Mutating a minibinder against human SETD9

The binder covers a largely hydrophobic surface of human SET domain-containing protein 9 (SETD9), where two adjacent phenylalanines lie near a helix bearing isoleucine and valine side chains. All structures and binding outcomes here come from computation, and none has been measured.

Target sequence: MPGRLLRGLWQRWRRYKYRFVPWIALNLSHNPRTLRYVPEESKDKVISDEDVLGTLLKVFQALFLNDFNKQSEILSMLPESVKSKYQDLLAVEHQGVKLLENRHQQQSTFKPEEILYKTLGFSVAQATSSLISAGKGVFVTKGLVPKGAVVSMYPGTVYQKYEPIFFQSIGNPFIFRCLDGVLIDGNDKGISKVVYRSCNGRDRLGPLKMSDSTWLTSEIHNPLAVGQYVNNCSNDRAANVCYQEFDVPAVFPIELKQYLPNIAYSYDKQSPLRCVVLVALRDINQGEELFSNYYTIVS

Starting binder, 84 residues: SKVRVTIEGSDPEKVREIVDRAVEIAEELGGEVVIEIRLYGDKITVYIVVEGLSEEDAKRLAEEIRKIAEELGVKVEVKIKPEK

Co-folded model of the target and the binder:
């Protein structure tokens, strides 16, 4: 008698589980191939959050200034406190256009990967992995990566702890789980791609984007945003990068948010935006592929 | 033309399958896709808007989505509107 009643309650619970329990948690327990994560016992941050922020601001500022002729239109839509940071450059832009009519062909002086090299002393890009059947990987294409450098960022839509990640988690190998249960969906295809673009469109401030969507395309404006293609280490390939979690501080410049390859799924301003960077565990030479010390469940 | 798709179901795997196929077809046709996913009780509702399609491609997308929905037994409403 009691067993039949309890079985009925279990069947009702199974029907409603995604109403009361985060969808991703239930699906990940039944599909072990959908998760990348840093182990809970990972205690070693290689660099401070201040160093991560400083590096991101340095790179994003350089990308912004390289494209300043296009950015000046966006600045006109922003508060004077933001525009005042660029007053000298805005004045030069006005005078230069008047005196040099042929300057229109100079929309960007350098490619984003060149700006990365000039700023950090190295560049990275995705290419076919050196691992057989691993698909894509990420390589140091130019320069030397010093130990402790921010080498890449893990792109994607950010889901808070207990926030439902609906069915886009099913069979999705690009979901990164943060230590506290925050999820990042780094899949650049299918519904994941469209969800990111929809969130980006939702959060747009006039012509200014609150996140970078170009990591979903063949023309990446933030050259760090390739971290979803960094492969796991193995016995034959020791890890040379690690993941570090980073919350974007409230003081982050609004005009630079267009280069963040992450966007929150919900329009909830109560939590900071989570990002994940990849940090070099040692010096990494030109031509080397990046391998992380994360755990991926493979079936 | 603009294609508006509403998908309803309570089986998350079937709803995902039709959404994935709809998005795939829309992108192959060169459409811009906007998506919103909602839960109403135990029912999943997905709103998809596809913009930037020719009238012919919009009809093709609508036809393919209805075919997939019939195959999966998922409730779908598809409307085509001319763009301004």
């Amino acid at each position: 008698m009691p067993g039949r009643l309890l079985r009925g309650l279990w069947q009702r619970w199974r029907r409603y589980k995604y109403r009361f329990v985060p969808w991703i948690a239930l699906n990940l327990s039944h599909n072990p191939r959908t998760l990348r994560y840093v182990p809970e016992e990972s205690k070693d941050k290689v660099i401070s959050d201040e160093d991560v922020l400083g590096t991101l601001l340095k790179v994003f500022q350089a990308l912004f200034l390289n494209d300043f002729n296009k950015q000046s239109e966006i600045l006109s839509m922003l508060p004077e406190s933001v525009k005042s940071k660029y007053q000298d450059l805005l004045a030069v832009e006005h005078q230069g256009v008047k005196l040099l009519e042929n300057r229109h062909q100079q929309q960007s002086t350098f490619k984003p990967e060149e700006i990365l090299y000039k700023t950090l002393g190295f560049s990275v890009a995705q290419a076919t992995s050196s691992l057989i059947s691993a698909g894509k990987g990420v390589f140091v294409t130019k320069g030397l990566v010093p130990k402790g450098a921010v080498v890449s960022m893990y792109p994607g839509t950010v889901y808070q702890k207990y926030e439902p990640i609906f069915f886009q988690s099913i069979g999705n190998p690009f979901i990164f789980r943060c230590l506290d249960g925050v999820l990042i969906d780094g899949n650049d295809k299918g519904i994941s791609k469209v969800v990111y673009r929809s969130c980006n469109g939702r959060d747009r401030l006039g012509p200014l984007k609150m996140s970078d969507s170009t990591w979903l395309t063949s023309e990446i404006h933030n050259p760090l945003a390739v971290g979803q293609y960094v492969n796991n280490c193995s016995n034959d390939r020791a890890a040379n990068v690690c993941y570090q979690e980073f919350d974007v501080p409230a003081v982050f410049p609004i005009e630079l948010k267009q280069y963040l390859p992450n966007i929150a799924y919900s329009y909830d301003k109560q939590s900071p935006l989570r990002c994940v960077v990849l940090v070099a565990l040692r010096d990494i030479n030109q031509g080397e592929e990046l391998f992380s010390n994360y755990y991926t469940i493979v079936s | 033309s603009k294609v508006r798709v509403t998908i309803e179901g309570s089986d998350p795997e079937k709803v995902r399958e039709i959404v994935d196929r709809a998005v795939e077809i829309a992108e192959e046709l060169g459409g811009e896709v906007v998506i919103e996913i909602r839960l109403y009780g135990d029912k999943i509702t997905v709103y998809i808007v596809v913009e930037g399609l020719s009238e012919e491609d919009a009809k093709r997308l609508a036809e393919e989505i209805r075919k997939i929905a019939e195959e999966l037994g998922v409730k779908v409403e598809v409307k085509i509107k001319p763009e301004k």

At the start, the binder's first helix sets Pro12, Val15 and Arg16 against target Phe167, while its Val19 and Val23 meet target Ile191 and Val194. The binder's second strand runs from that target helix to target Phe166, and its third strand also reaches Phe167.

Round 1 makes V19I and I44W, and predicted binding is diminished. Binder Val19 and Ile44 originally rest on target Ile191 and Phe167, respectively. With both enlarged, the binder cannot be placed reliably, so no contacts explain the loss. The starting design stays.

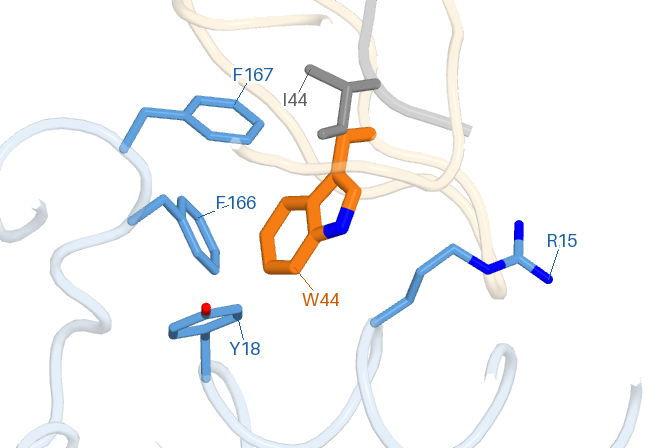
I44W near target Tyr18, Phe166 and Phe167, with the old side chain gray, the new one orange and target residues blue. The close-ups each come from a single predicted structure, whose polar contacts are dashed; the description keeps to bonds found in a majority of the models.

Round 2 tries P12V, which is predicted to preserve affinity. Binder position 12 moves from target Phe167 to Trp23, and the binder's helix loses contacts with target Ile191 and Val194. New contacts with target Phe167 and Ser198 may compensate. The mutation is not kept.

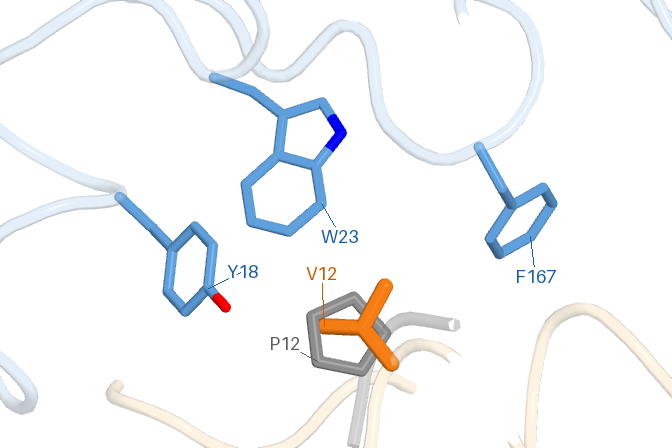
P12V with target Tyr18, Trp23 and Phe167.

In round 3, with V15I and L39Y, the modelled hold is stronger. On the binder's second strand, Leu39 touches only target Phe166, whereas Tyr39 also reaches Pro164 and hydrogen-bonds to Gln168. Tyrosine offers both a broad ring and a polar group, which may suit this patch. Binder position 15 loses its contact with target Phe167, though neither mutation is tested alone. Both carry forward.

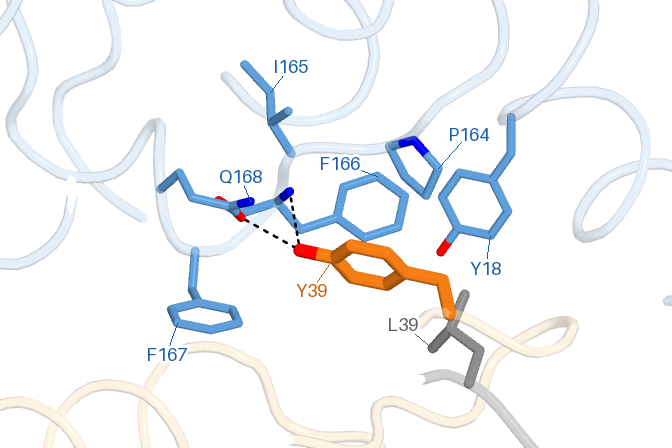
L39Y with target Pro164, Phe166 and Gln168.

Round 4 combines E13L, Y39M and D42E, and is expected to bind about as tightly as the best design so far. The binder shifts, and its residue 13 trades target His30 for Trp23. Binder Met39 keeps target Phe166 but exchanges Pro164 and Gln168 for Tyr16 and Lys17, while binder loop residue 42 newly meets target Arg19 and Phe20. These mutations are dropped.

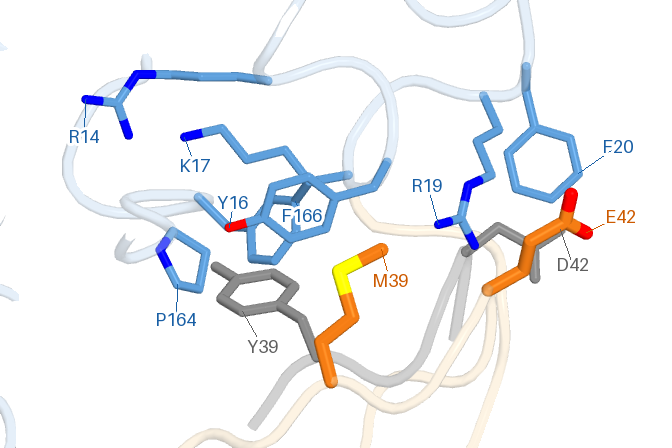
Y39M and D42E with target Tyr16, Lys17, Arg19, Phe20 and Phe166.

With V34H, I37F, Y39W and D42E in round 5, the predicted grip is far worse. Beforehand, binder Ile37 lies against target Phe167 and Gln168, and binder Tyr39 against target Pro164 and Phe166. Larger rings might crowd this stretch, but without a trustworthy placement that remains a guess. The round 3 design stands.

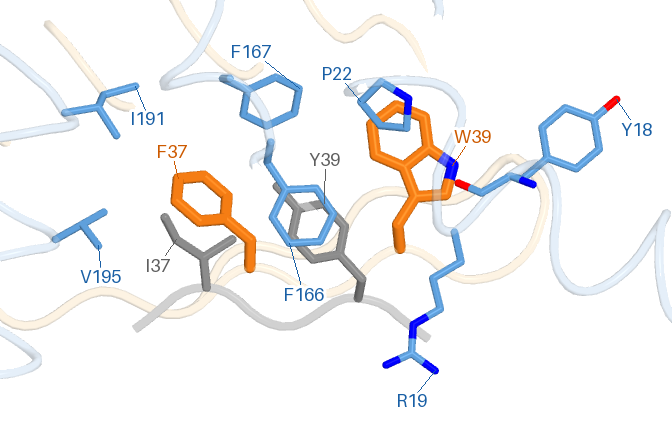
Y39W and I37F with target Tyr18, Phe166, Phe167 and Ile191.

Round 6 introduces I15V, E36R, R38E, Y40E and T45K, and computed binding is enhanced. Binder Glu36 only grazes target Tyr265, and its replacement sits near target Arg202, where like charges should repel. The other mutated positions have no lasting target contact before or after, so the contacts do not explain the gain. This becomes the best design so far.

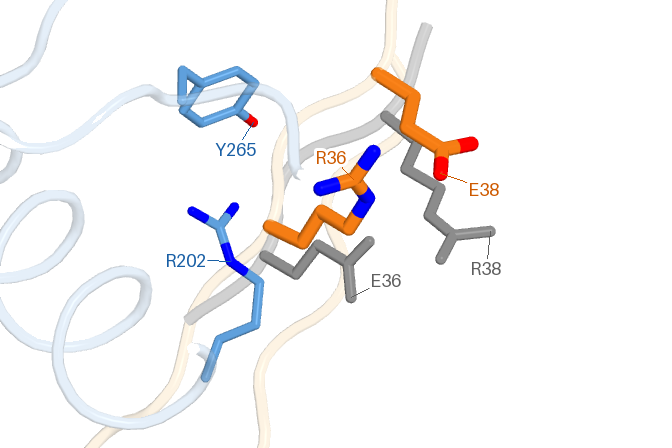
E36R and R38E with target Arg202 and Tyr265.

Round 7 brings V19I, Y39W and I44W, which together are predicted to maintain affinity. Binder residue 19 stays on target Ile191, and binder residue 39 keeps target Tyr18 but leaves Pro164. Binder Trp44 spreads beyond target Phe167 to Tyr18, Pro164 and Phe166. However, the binder shifts, losing its Arg16 hydrogen bond to the target's Phe167 backbone and its Glu27 salt bridge to target Arg197. Gains and losses may cancel, and nothing is kept.

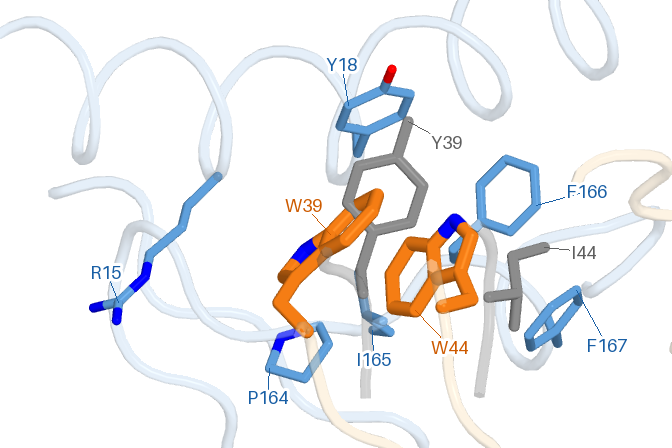
Y39W and I44W near target Tyr18, Pro164, Phe166 and Phe167, with the old binder laid onto the new pose.

In round 8, with V19I, E38R, I44W and Y47K, the predicted hold is weaker. Binder Ile19 adds target Phe167, and binder Trp44 adds target Leu26, Pro164 and Phe166. The binder's Arg38 just brushes the target, and its Lys47 stays clear. As the pose moves, binder Arg16 loses hydrogen bonds to the target backbone at Phe167 and Ile170, and the salt bridge breaks again. These losses may outweigh the extra packing, and the variant is set aside.

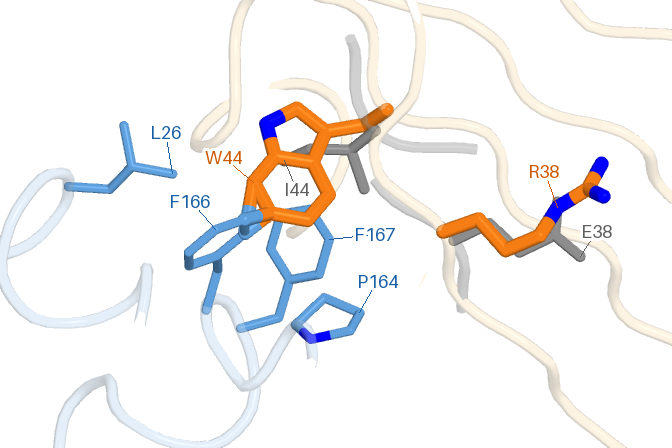
I44W and E38R with target Leu26, Pro164, Phe166 and Phe167.

Round 9 tests Y39I, E40T and I44L, and this sequence is expected to bind more loosely. Binder position 39 gives up target Tyr18 and Pro164 for Phe166. Binder Leu44 touches both target phenylalanines instead of one, and binder position 40 remains off the interface. Losing the tyrosine's reach may contribute, but is not isolated. The round 6 design remains.

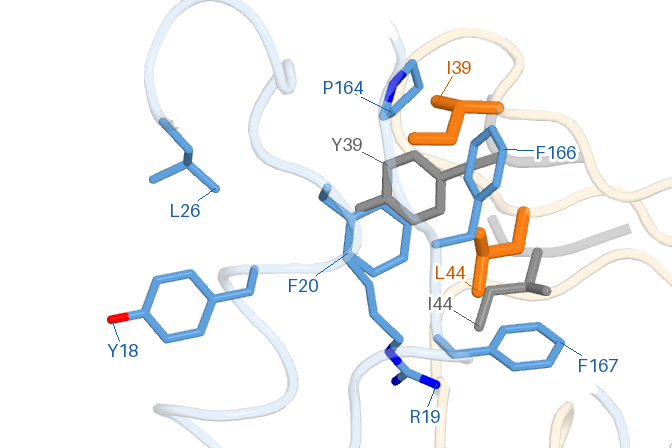
Y39I and I44L with target Tyr18, Pro164, Phe166 and Phe167.

With K43R, I44W and V49T in round 10, the modelled grip is worse. Of these third-strand binder positions, only 44 contacts the target, again adding Pro164 and Phe166. The binder's helix gains target Leu28, but its Arg16 loses the hydrogen bond to target Phe167 and its Val19 leaves target Ile191. The bulky ring may unsettle the helix. The mutations are discarded.

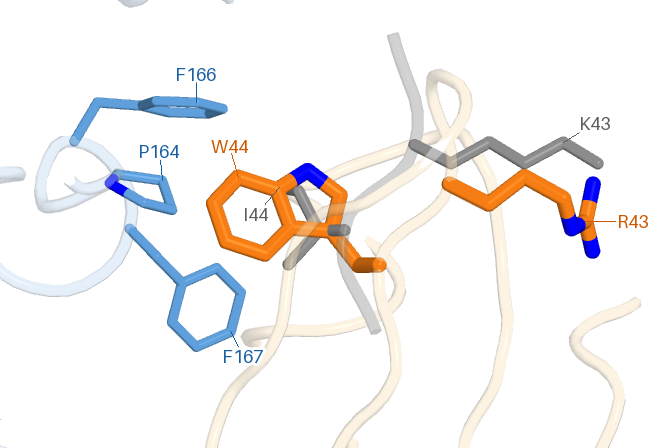
I44W and K43R with target Pro164, Phe166 and Phe167.

Round 11 makes V15I, E17L and V23I in the first helix, and predicted binding is enhanced. Binder Ile15 now reaches target Phe167. Where binder Val23 only skims target Val194, Ile23 nestles against both Ile191 and Val194. Binder position 17 stays out of contact. Each isoleucine adds one carbon, plausibly filling a small hydrophobic gap, although the credit belongs to the whole set. All three carry forward.

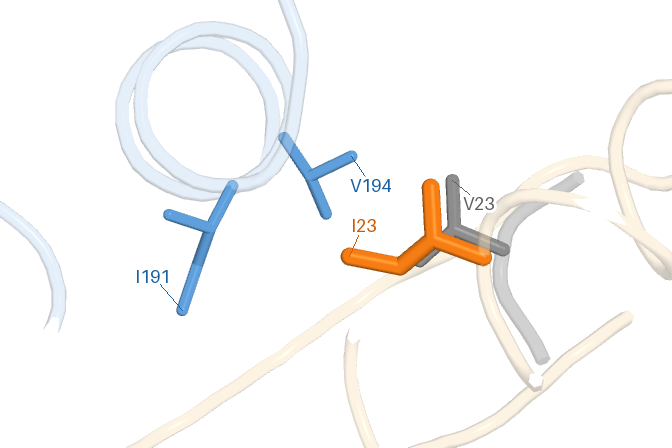
V23I with target Ile191 and Val194.

Round 12 tries Y39L, which is predicted to preserve the affinity of the best design so far. Binder Leu39 still touches target Phe166, but lacks the tyrosine's hydrogen bond to that backbone and its contact with target Pro164. Binder Arg16 also loses its hydrogen bond to target Phe167, while binder Ile44 gains target Phe166. Hydrophobic contact seems sufficient in this setting, though the design retains tyrosine.

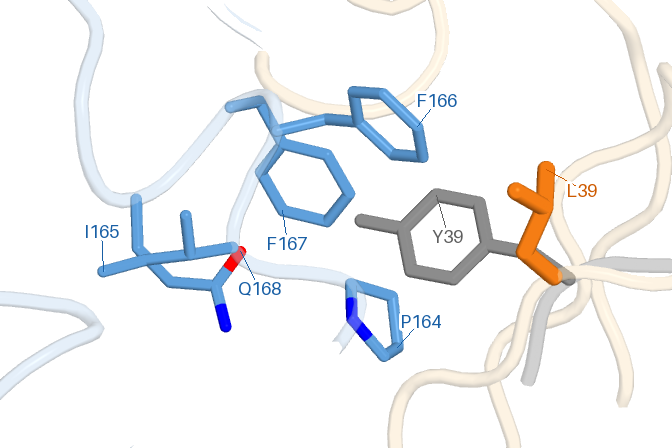
Y39L with target Pro164, Phe166 and Phe167.

In round 13, with I37W, the computed hold is far weaker. Binder Trp37 keeps the backbone hydrogen bond to target Tyr265 and the contact with Gln168, but leaves Phe167 to lean on Val195 and Tyr265. Binder Arg16 loses its hydrogen bond to target Phe167, and new contacts form around target Arg15, Tyr18 and Arg19. This lone mutation suggests that tryptophan is too large for the space isoleucine fills. It is rejected.

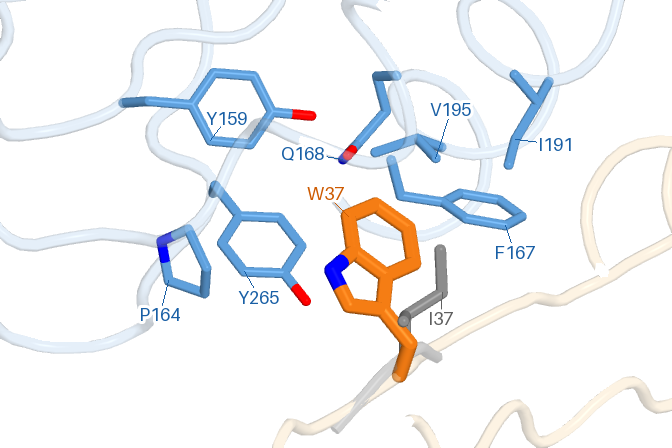
I37W with target Phe167, Gln168, Val195 and Tyr265.

Round 14 combines V19I, V34Y and I44W, and is expected to bind with about the same tightness. Binder Ile19 remains on target Ile191, binder Tyr34 firms up a faint contact with target Ser198, and binder Trp44 adds target Tyr18 and Phe166. Binder Tyr39 trades target Pro164 for a hydrogen bond to Tyr18. The added contacts bring no clear benefit, and the mutations are left behind.

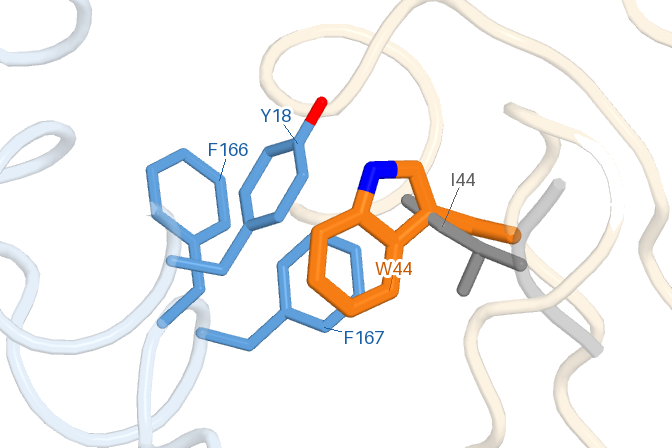
I44W with target Tyr18, Phe166 and Phe167.

The best design overall comes from round 11 and carries V15I, E17L, V23I, E36R, R38E, L39Y, Y40E and T45K. It is predicted to bind far better than the start, with moderate confidence in its modelled interface.

Final sequence: SKVRVTIEGSDPEKIRLIVDRAIEIAEELGGEVVIRIEYEGDKIKVYIVVEGLSEEDAKRLAEEIRKIAEELGVKVEVKIKPEK

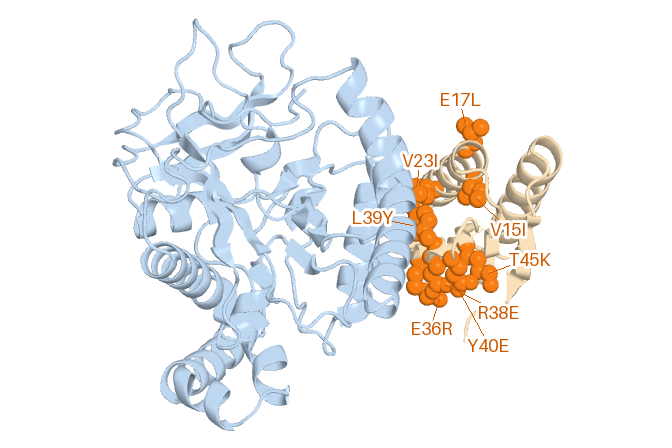
The final complex, with the target pale blue, the binder pale orange and side chains that differ from the start as orange spheres.

The predictions favor medium-sized hydrophobic side chains over two target patches. Binder Ile15, Ile37 and Ile44, joined by Pro12 and Arg16, surround target Phe167, while binder Val19, Ile23, Val33 and Ile35 cover the target helix around Ile191 and Val194. The backbones of binder Ile35 and Ile37 hydrogen-bond to target Ser198 and Tyr265. At binder position 39, tyrosine or leucine serves against target Phe166 in the final setting.

The predictions argue most strongly against a large aromatic residue at binder position 37. Tryptophan at binder position 44, always tried with other mutations, never accompanies an improvement. Modest enlargements along the helix look more promising than bulky rings that add contacts in one place while costing them in another.